# Shaping a minibinder against a DUF559 protein

An aspartate stands out on one helix of the target, a charged side chain beside a patch of leucines and valines. The target is a DUF559 domain-containing protein from Geodermatophilaceae, and the starting binder is a 66-residue minibinder that lays its beta strands across this surface and the neighboring loops.

Target sequence: MHRSPLPEADRTRRGTLPVTTPARTWRDLAGVLTPPALLAVTDQLLARGVARDQLAVQLQARPTGRGSARARAVLPVADPRSESPMESVLRWLLHEAGLPAPDLQHVVRDAAGSPLGRADLAWPERRVLVEFDGDLHRERAVFVGDLRRQNRLVAAGWTVLRFSSADVLGRPADVVAEVRRALR

Starting binder: MDKLEIELGYIAPSDPETPDNEYVTIVQIKFGNTTDYYVLIYDKNGELISAKRDDELAKKLLKKLQ

Modelled complex:
Amino acid sequence: MHRSPLPEADRTRRGTLPVTTPARTWRDLAGVLTPPALLAVTDQLLARGVARDQLAVQLQARPTGRGSARARAVLPVADPRSESPMESVLRWLLHEAGLPAPDLQHVVRDAAGSPLGRADLAWPERRVLVEFDGDLHRERAVFVGDLRRQNRLVAAGWTVLRFSSADVLGRPADVVAEVRRALR
Amino acid sequence: MDKLEIELGYIAPSDPETPDNEYVTIVQIKFGNTTDYYVLIYDKNGELISAKRDDELAKKLLKKLQ
Repeated sequence: MHRSPLPEADRTRRGTLPVTTPARTWRDLAGVLTPPALLAVTDQLLARGVARDQLAVQLQARPTGRGSARARAVLPVADPRSESPMESVLRWLLHEAGLPAPDLQHVVRDAAGSPLGRADLAWPERRVLVEFDGDLHRERAVFVGDLRRQNRLVAAGWTVLRFSSADVLGRPADVVAEVRRALR
Repeated sequence: MDKLEIELGYIAPSDPETPDNEYVTIVQIKFGNTTDYYVLIYDKNGELISAKRDDELAKKLLKKLQ
């Protein structure tokens, strides 16, 4: 009989294949992933229904060792409302820089209460928001709609910052500095 | 385009010709059109002793598990 050293509670199946549970896989990945990448993984696991307590149990079961401090730092920052890995990466960079936590998926409204748009990251008390650019600008109707929406947000008094994945990955210190400046 | 998707780790039993002192899990992390493979190695007590990205080794091991 072949025995696995992994506890039964840390094992499950994908079809007929034995796999580690999502929470155990997360704990193991903390030993190899950077903190922003681990936050992106953590956000997605929470969004897919892995309970925060299941992740916490994994940390309690192995409180020290490779990746333990990283996982412990990342878990409180995790938020299932993140809709993309790049949002998660940016949130970690801002958190690490000591900036206030943003509201996620914030709906901006005009004076009559009508929605003007939904921001990926927002600081409503400072009237600052961040949006990630996509490739949807190629379509004329989508492009015109984006310009009009941005104009409405600015007219409503918002500071609108727009970043691409290339900005966050290629010049992260500059992105953080721009957000810090807008939040003053 | 920049969607992160996680595949769960596959538990590989030890090779019959290799001592029962190590087990391997392979985790695939998909981001857009790229997939990173992480090979995680455990000792006989279930403690993680190695974890690194190794696409070539992971793909070889996955083929053998099929």

All structures and binding effects here are model predictions, so experiments might show something different. Each design makes one or more replacements in the running best and is compared with it.

## The first strand and the loop it follows

L8I+I29L seems to help predicted binding. On the binder's first strand, I8 keeps the leucine's contact with target V19, trades target P22 for T25, and adds a backbone hydrogen bond to target R14. On the second strand, binder position 29 still touches target L33 but shifts from target L29 to V41. Both replacements preserve hydrophobicity while moving a branch point, so a better fit is plausible, though neither can take sole credit. Both are kept.

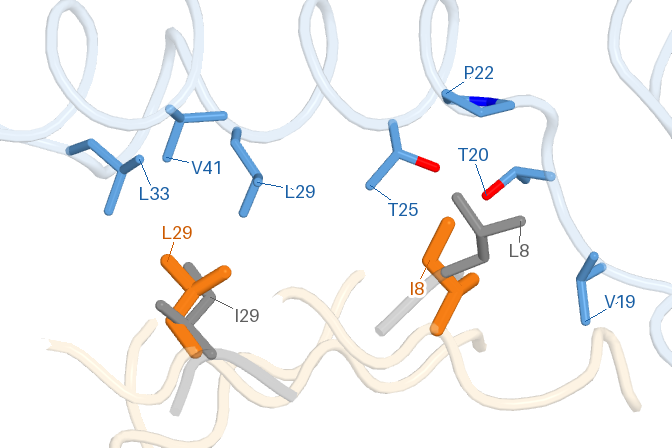
L8I+I29L near target V19, P22, T25, L33 and V41, with old side chains in gray, new ones in orange and target residues in blue. Throughout, dashed lines are the polar contacts of just the one model drawn; the text goes by what most predictions agree on, which may be fewer bonds.

When I8R+G9T+K44E is introduced, modelled binding improves, and this becomes the running best. Binder R8 lies against target V19, P22 and T25 and hydrogen-bonds to the backbone of T20. Arginine may suit this spot because its long stem can pack while its tip donates hydrogen bonds. Binder T9 and E44 only graze the target, although their effects cannot be separated from that of R8. Nearby, binder Y10 gains a hydrogen bond to target S4 and leaves L17, while binder I11 loses its contact with target L6 and its backbone hydrogen bond with P18.

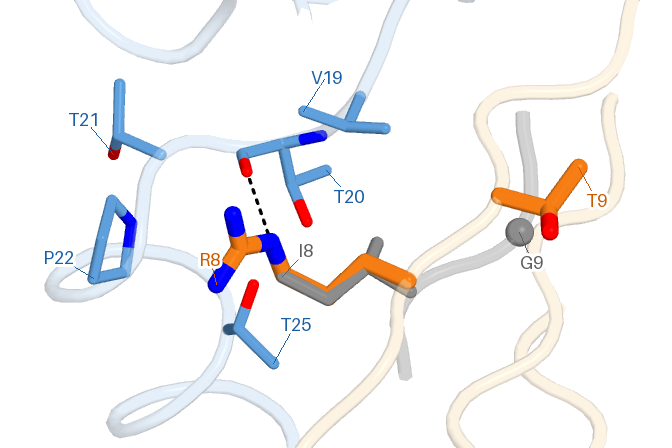
I8R and G9T beside target V19, T20, T21, P22 and T25.

## The margins of the site

For N45D, the predicted outcome is a loss of affinity. This binder loop position just brushes target P5 with either side chain. The replacement adds a negative charge next to binder D43 and E44, which might be unfavorable, but the contacts offer no explanation. N45 stays.

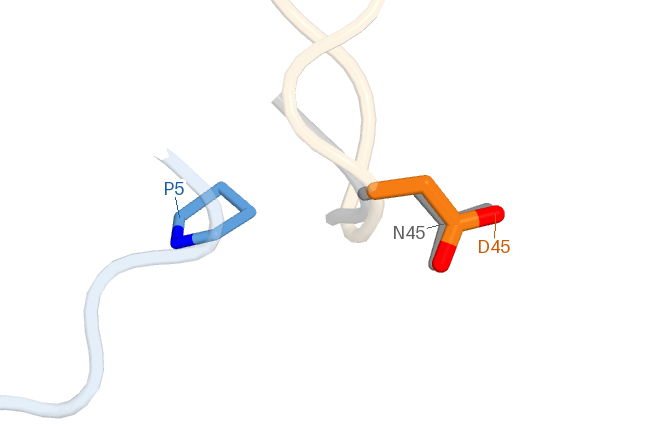
N45D beside target P5.

With T25V, computed target engagement is comparable to the running best. The replacement exchanges a hydroxyl for a methyl on the binder's second strand, where either residue hardly reaches target T20. The hydrogen bond from binder Y10 to target S4 disappears at no evident cost. The design is not adopted.

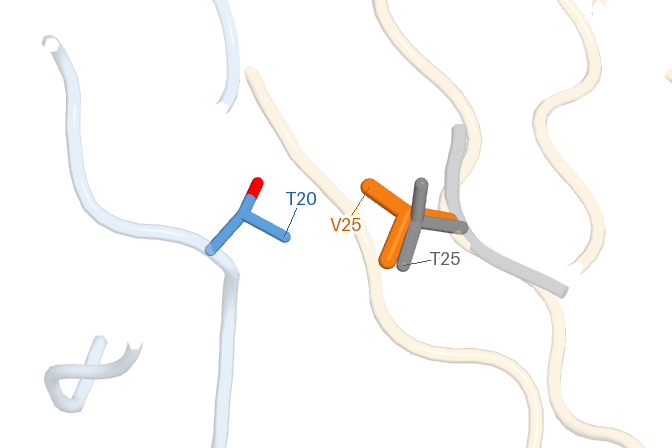
Binder T25V beside target T20.

## The aspartate and the helical patch

After T9E+Y42R, the binder is expected to show a large loss in affinity. Binder Y42, on the third strand, rests against target L6 and D28 and hydrogen-bonds to D28. Arginine keeps the L6 contact and forms a salt bridge with D28, but also brings a positive charge close to target R24. Repulsion and the missing ring may outweigh the new pairing. Binder E9 makes only glancing contacts, yet could share the blame. Neither replacement is kept.

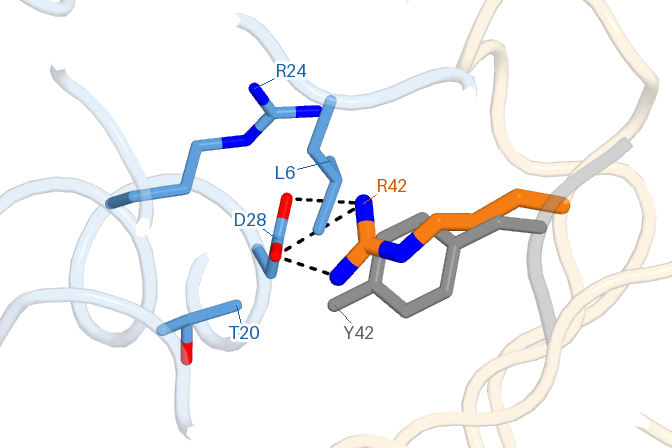
Y42R among target L6, T20, R24 and D28.

With L4I+Y42F applied, predicted binding is greatly reduced. Binder I4 retains the leucine's contacts with target A40, V41 and R48 and adds Q44 and P85. Binder F42 still touches target D28, but has no hydroxyl to bond with it and loses target L6. The backbone hydrogen bond from binder G46 to target R24 also goes, although binder Y23 picks up both L6 and R24. The lost hydroxyl is a reasonable suspect, without being isolated, and the pair is discarded.

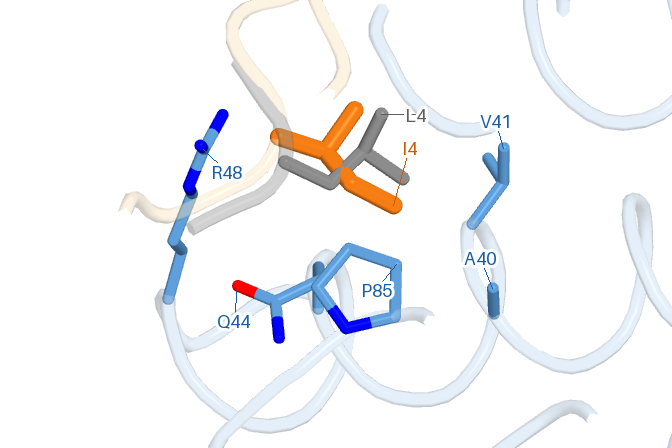
L4I among target A40, V41, Q44, R48 and P85.

## The flanking loops and the strands between them

E5D+E44W seems to hurt predicted binding. Both positions gain contacts: binder D5 forms a salt bridge with target R48, and W44 lies against target R3 and P5. Elsewhere, binder Y42 leaves target L6, and the hydrogen bonds from binder Y10 to target S4 and from the binder A51 backbone to target R66 vanish. New contacts at the rim evidently do not guarantee a better design, and this one is dropped.

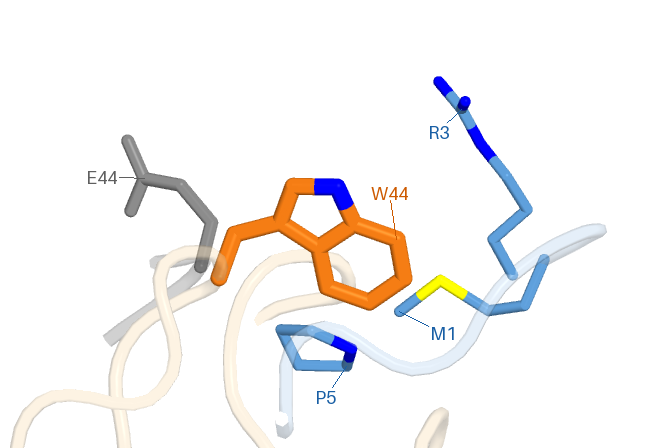
E44W near target M1, R3 and P5.

When L4N+R8V+Y42K is introduced, modelled binding is much weaker, and the design is rejected. The binder cannot be placed reliably, so only the old contacts offer clues. Asparagine puts a polar group where leucine met target A40 and V41, valine lacks the arginine's reach toward the target T20 backbone, and lysine removes the ring and hydroxyl beside target D28. Any of these could contribute.

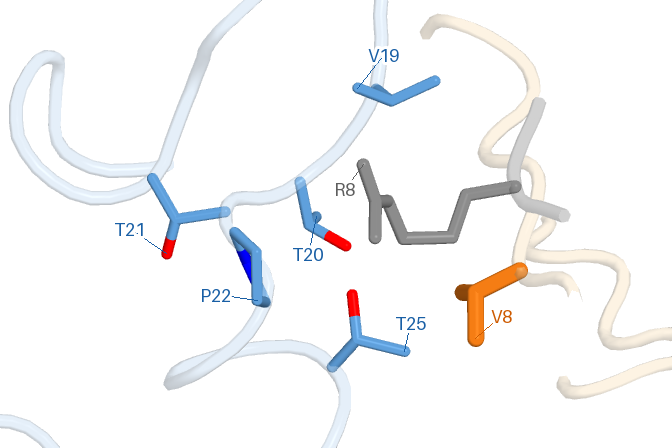
The site of R8V, with target V19, T20, P22 and T25.

For D2K+D43I, the prediction is a large loss of affinity, again without a trustworthy bound structure. In the running best, binder D2 only skims target E83, S84 and P85, and binder D43 skims target P5. Such light contacts do not explain the result. Aspartates often stabilize turns, so an effect on the binder's own shape is possible. Both are retained.

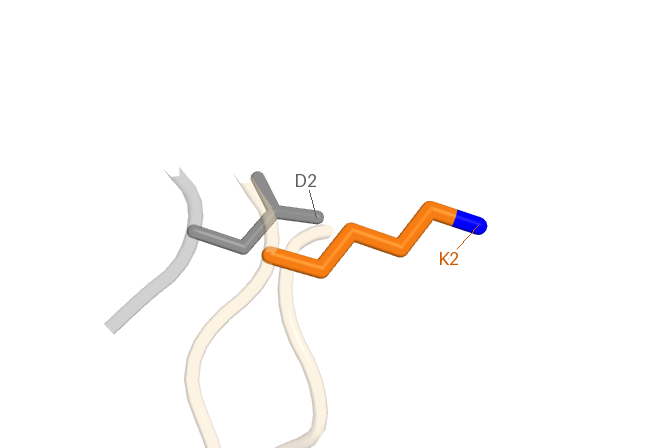
D2K, with no target residue close enough to be drawn.

With R8F+D20E+V27T, computed engagement falls far below the running best. Binder F8 still meets target P22 and T25, but loses V19 and the hydrogen bond to the T20 backbone. Binder T27 keeps target L29 and loses target T25, bringing a hydroxyl into a largely nonpolar contact. Binder L29 also parts from target V41, while binder position 20 has no lasting contact either way. The changes at 8 and 27 look the likelier causes, and none of the three is kept.

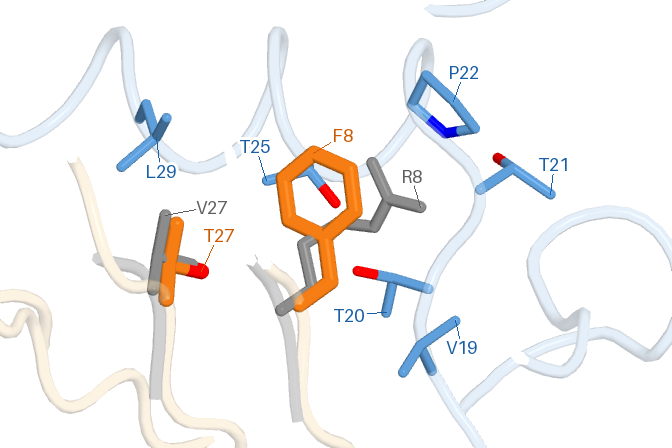
R8F and V27T near target V19, T20, P22, T25 and L29.

After E5D+R8M+E44K, the binder is expected to lose affinity. Binder M8 touches target P22 and makes a backbone hydrogen bond to R14, but gives up the arginine's contacts with V19, T20 and T25. Binder positions 5 and 44 make little or no contact. A long, flexible side chain at 8 may not be enough without a polar tip, although E5D has now appeared in two losing designs. The running best stands.

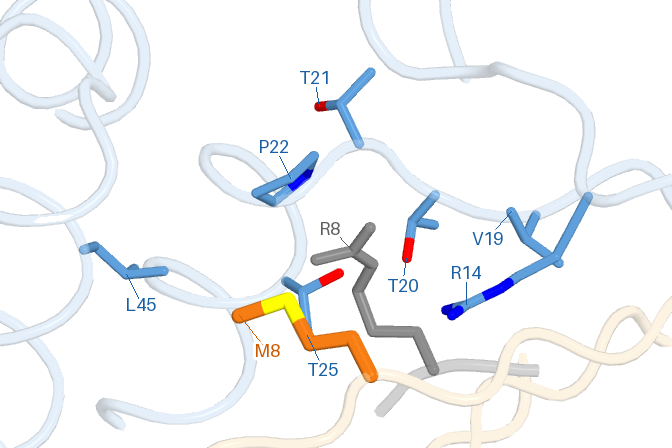
R8M near target R14, V19, T20, P22 and T25.

With T9V applied, predicted binding is reduced. Binder T9 only grazes target V19, whereas valine settles against target L17. The hydrogen bonds to target S4 and R66 disappear, but whether they matter is unclear. This single replacement shows that threonine is preferred to its nonpolar look-alike here, and T9 stays.

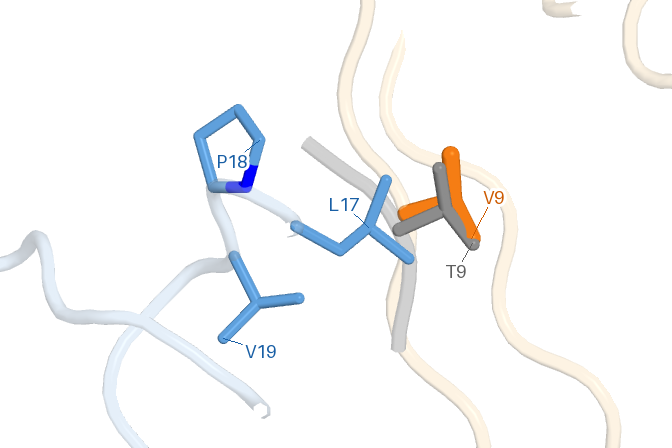
T9V beside target L17, P18 and V19.

## The second strand and the loops around the sheet

A12P+F31V seems to help predicted binding, and both replacements are carried forward. Binder V31 keeps the phenylalanine's contact with target P85, using a smaller side chain well suited to a strand. Binder P12, like the alanine before it, has no stable target contact, but might stiffen its loop. The contacts do not show which matters. The bonds to target S4 and R66 are lost here too, so their absence is a poor explanation for the earlier setbacks.

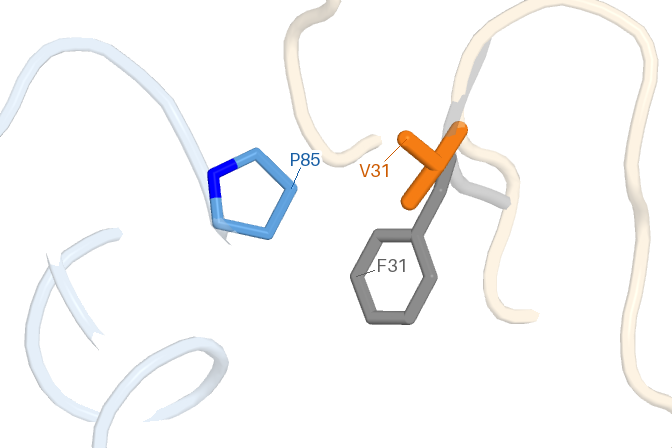
F31V beside target P85.

When G46E+L48R is introduced, modelled binding weakens. Binder E46 preserves the backbone hydrogen bond to target R24 and adds contacts with P5, L6 and P7. Binder R48, however, gives up the leucine's packing against target D28 and sits near the positive charge of target R62. That repulsion may be responsible, as may the loss of a flexible loop glycine. Neither replacement is adopted.

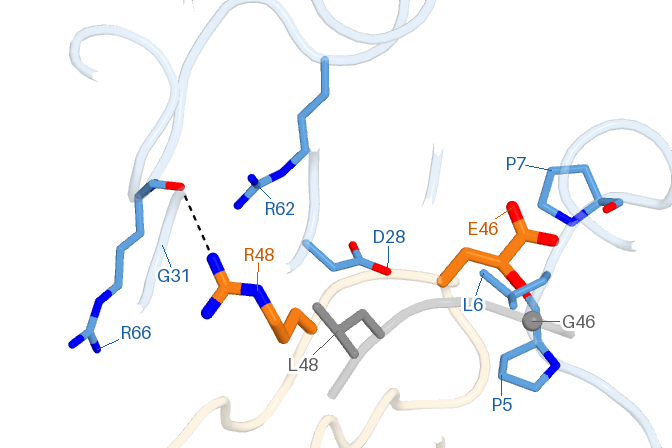
G46E+L48R near target P5, L6, P7, D28 and R62.

For T25V, now made in the binder carrying P12 and V31, the predicted outcome is a gain of affinity. Neither side chain holds a steady contact with the target, so the interface gives no direct reason. Valine may support the binder's strand, but the same replacement was neutral earlier, so any such benefit would have to depend on the surrounding sequence. This time V25 joins the running best.

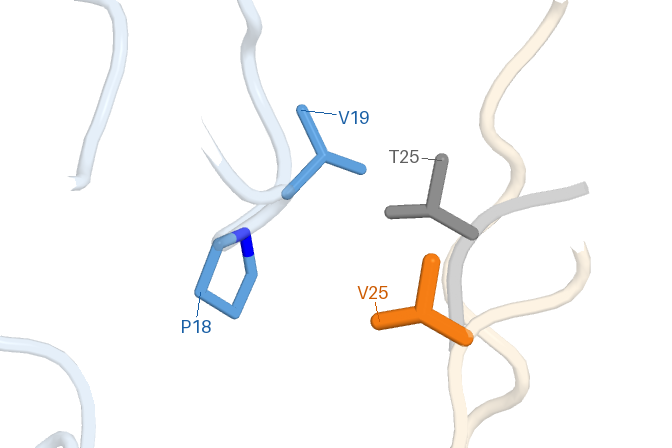
Binder T25V with target P18 and V19.

## The third and fourth strands and the outer loops

After A51I, the binder is expected to be on a par with the running best. On the fourth strand, alanine scarcely reaches target D28 and V32, whereas isoleucine packs against target L29 and V32. Binder Y10 and Y42 also gain contacts, with target L6 and R24 respectively. The extra bulk seems tolerated without being useful, and A51 stays.

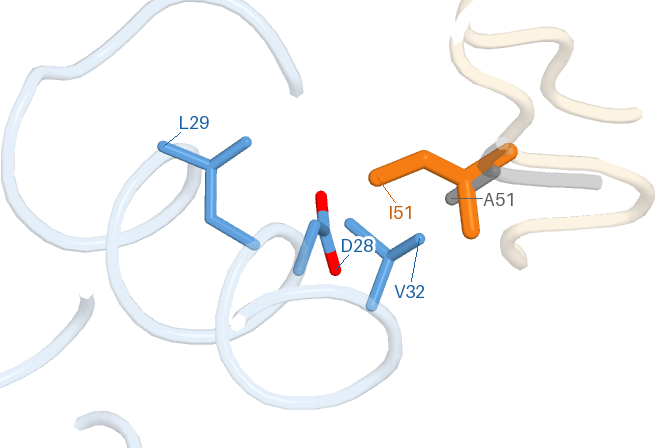
A51I beside target D28, L29 and V32.

With Y38P applied, predicted binding is reduced. Binder Y38 spans target L29, V32 and L33, and proline reaches only the first. Binder L40 gains a contact with target L29, but binder V27 loses target T25. Proline covers less of the hydrophobic patch and lacks the backbone NH used in strand pairing, either of which could account for the loss. The tyrosine is retained.

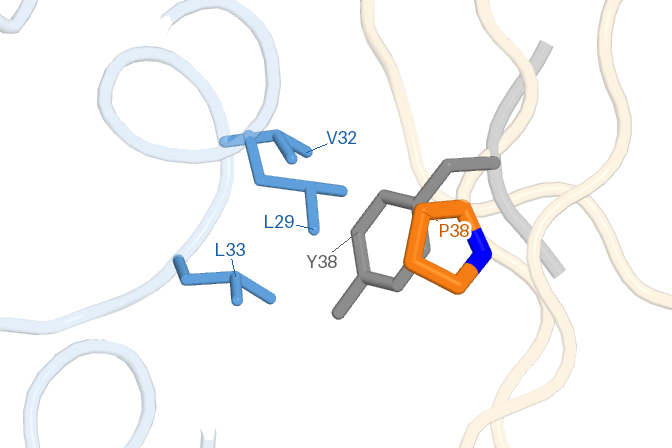
Y38P beside target L29, V32 and L33.

S14D+D15N+N45D seems not to matter for predicted binding. Binder loop positions 14 and 15 have no persistent target contact before or after, while binder D45 now touches target R14. N45D alone was unfavorable earlier, so the new contact, its companion replacements or the changed background may offset its cost. The design is not carried forward.

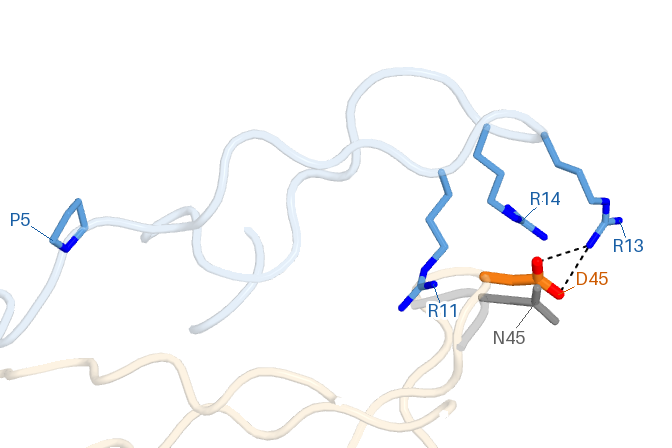
N45D near target P5, R11, R13 and R14.

## What this target wants from a binder

The overall best design carries L8R+G9T+A12P+T25V+I29L+F31V+K44E. It is predicted to bind far better than the start, with a confidently modelled interface.

Final binder: MDKLEIERTYIPPSDPETPDNEYVVIVQLKVGNTTDYYVLIYDENGELISAKRDDELAKKLLKKLQ

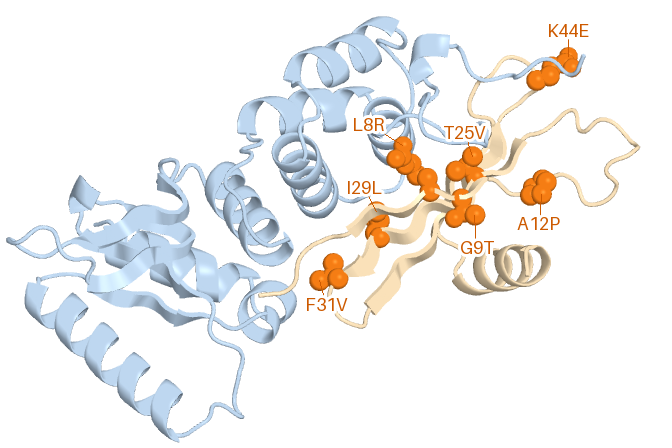
The whole final complex, with the target in pale blue, the binder in pale orange and side chains that differ from the start as orange spheres.

The predictions favor a hydrophobic sheet face with two side chains that both pack and form hydrogen bonds. One is arginine at binder position 8, lying against target P22 and T25 and bonding to the T20 backbone. The other is tyrosine at 42, touching target L6 and T20 and bonding to D28. Every design that replaces either fares worse, though always with other replacements alongside.

On the nonpolar surface, binder L4 covers target A40, V41 and P85, binder I6 meets L45, and binder L29 bridges L33 and V41. Valines at binder positions 27 and 31 meet target T25 and P85, and the broad ring of binder Y38 covers target L29, V32 and L33. Near the aspartate, the favored design keeps binder G46, whose backbone bonds to target R24, and binder L48, which rests on D28.

The predictions argue against proline at binder position 38 and valine at 9. More tentatively, they disfavor positive charges beside target R24 or R62, polar side chains at binder positions 4 and 27, and replacing binder D2 and D43 together. Extra contacts at the rim bring no reliable gain in computed binding, while positions that hardly touch the target can still change it.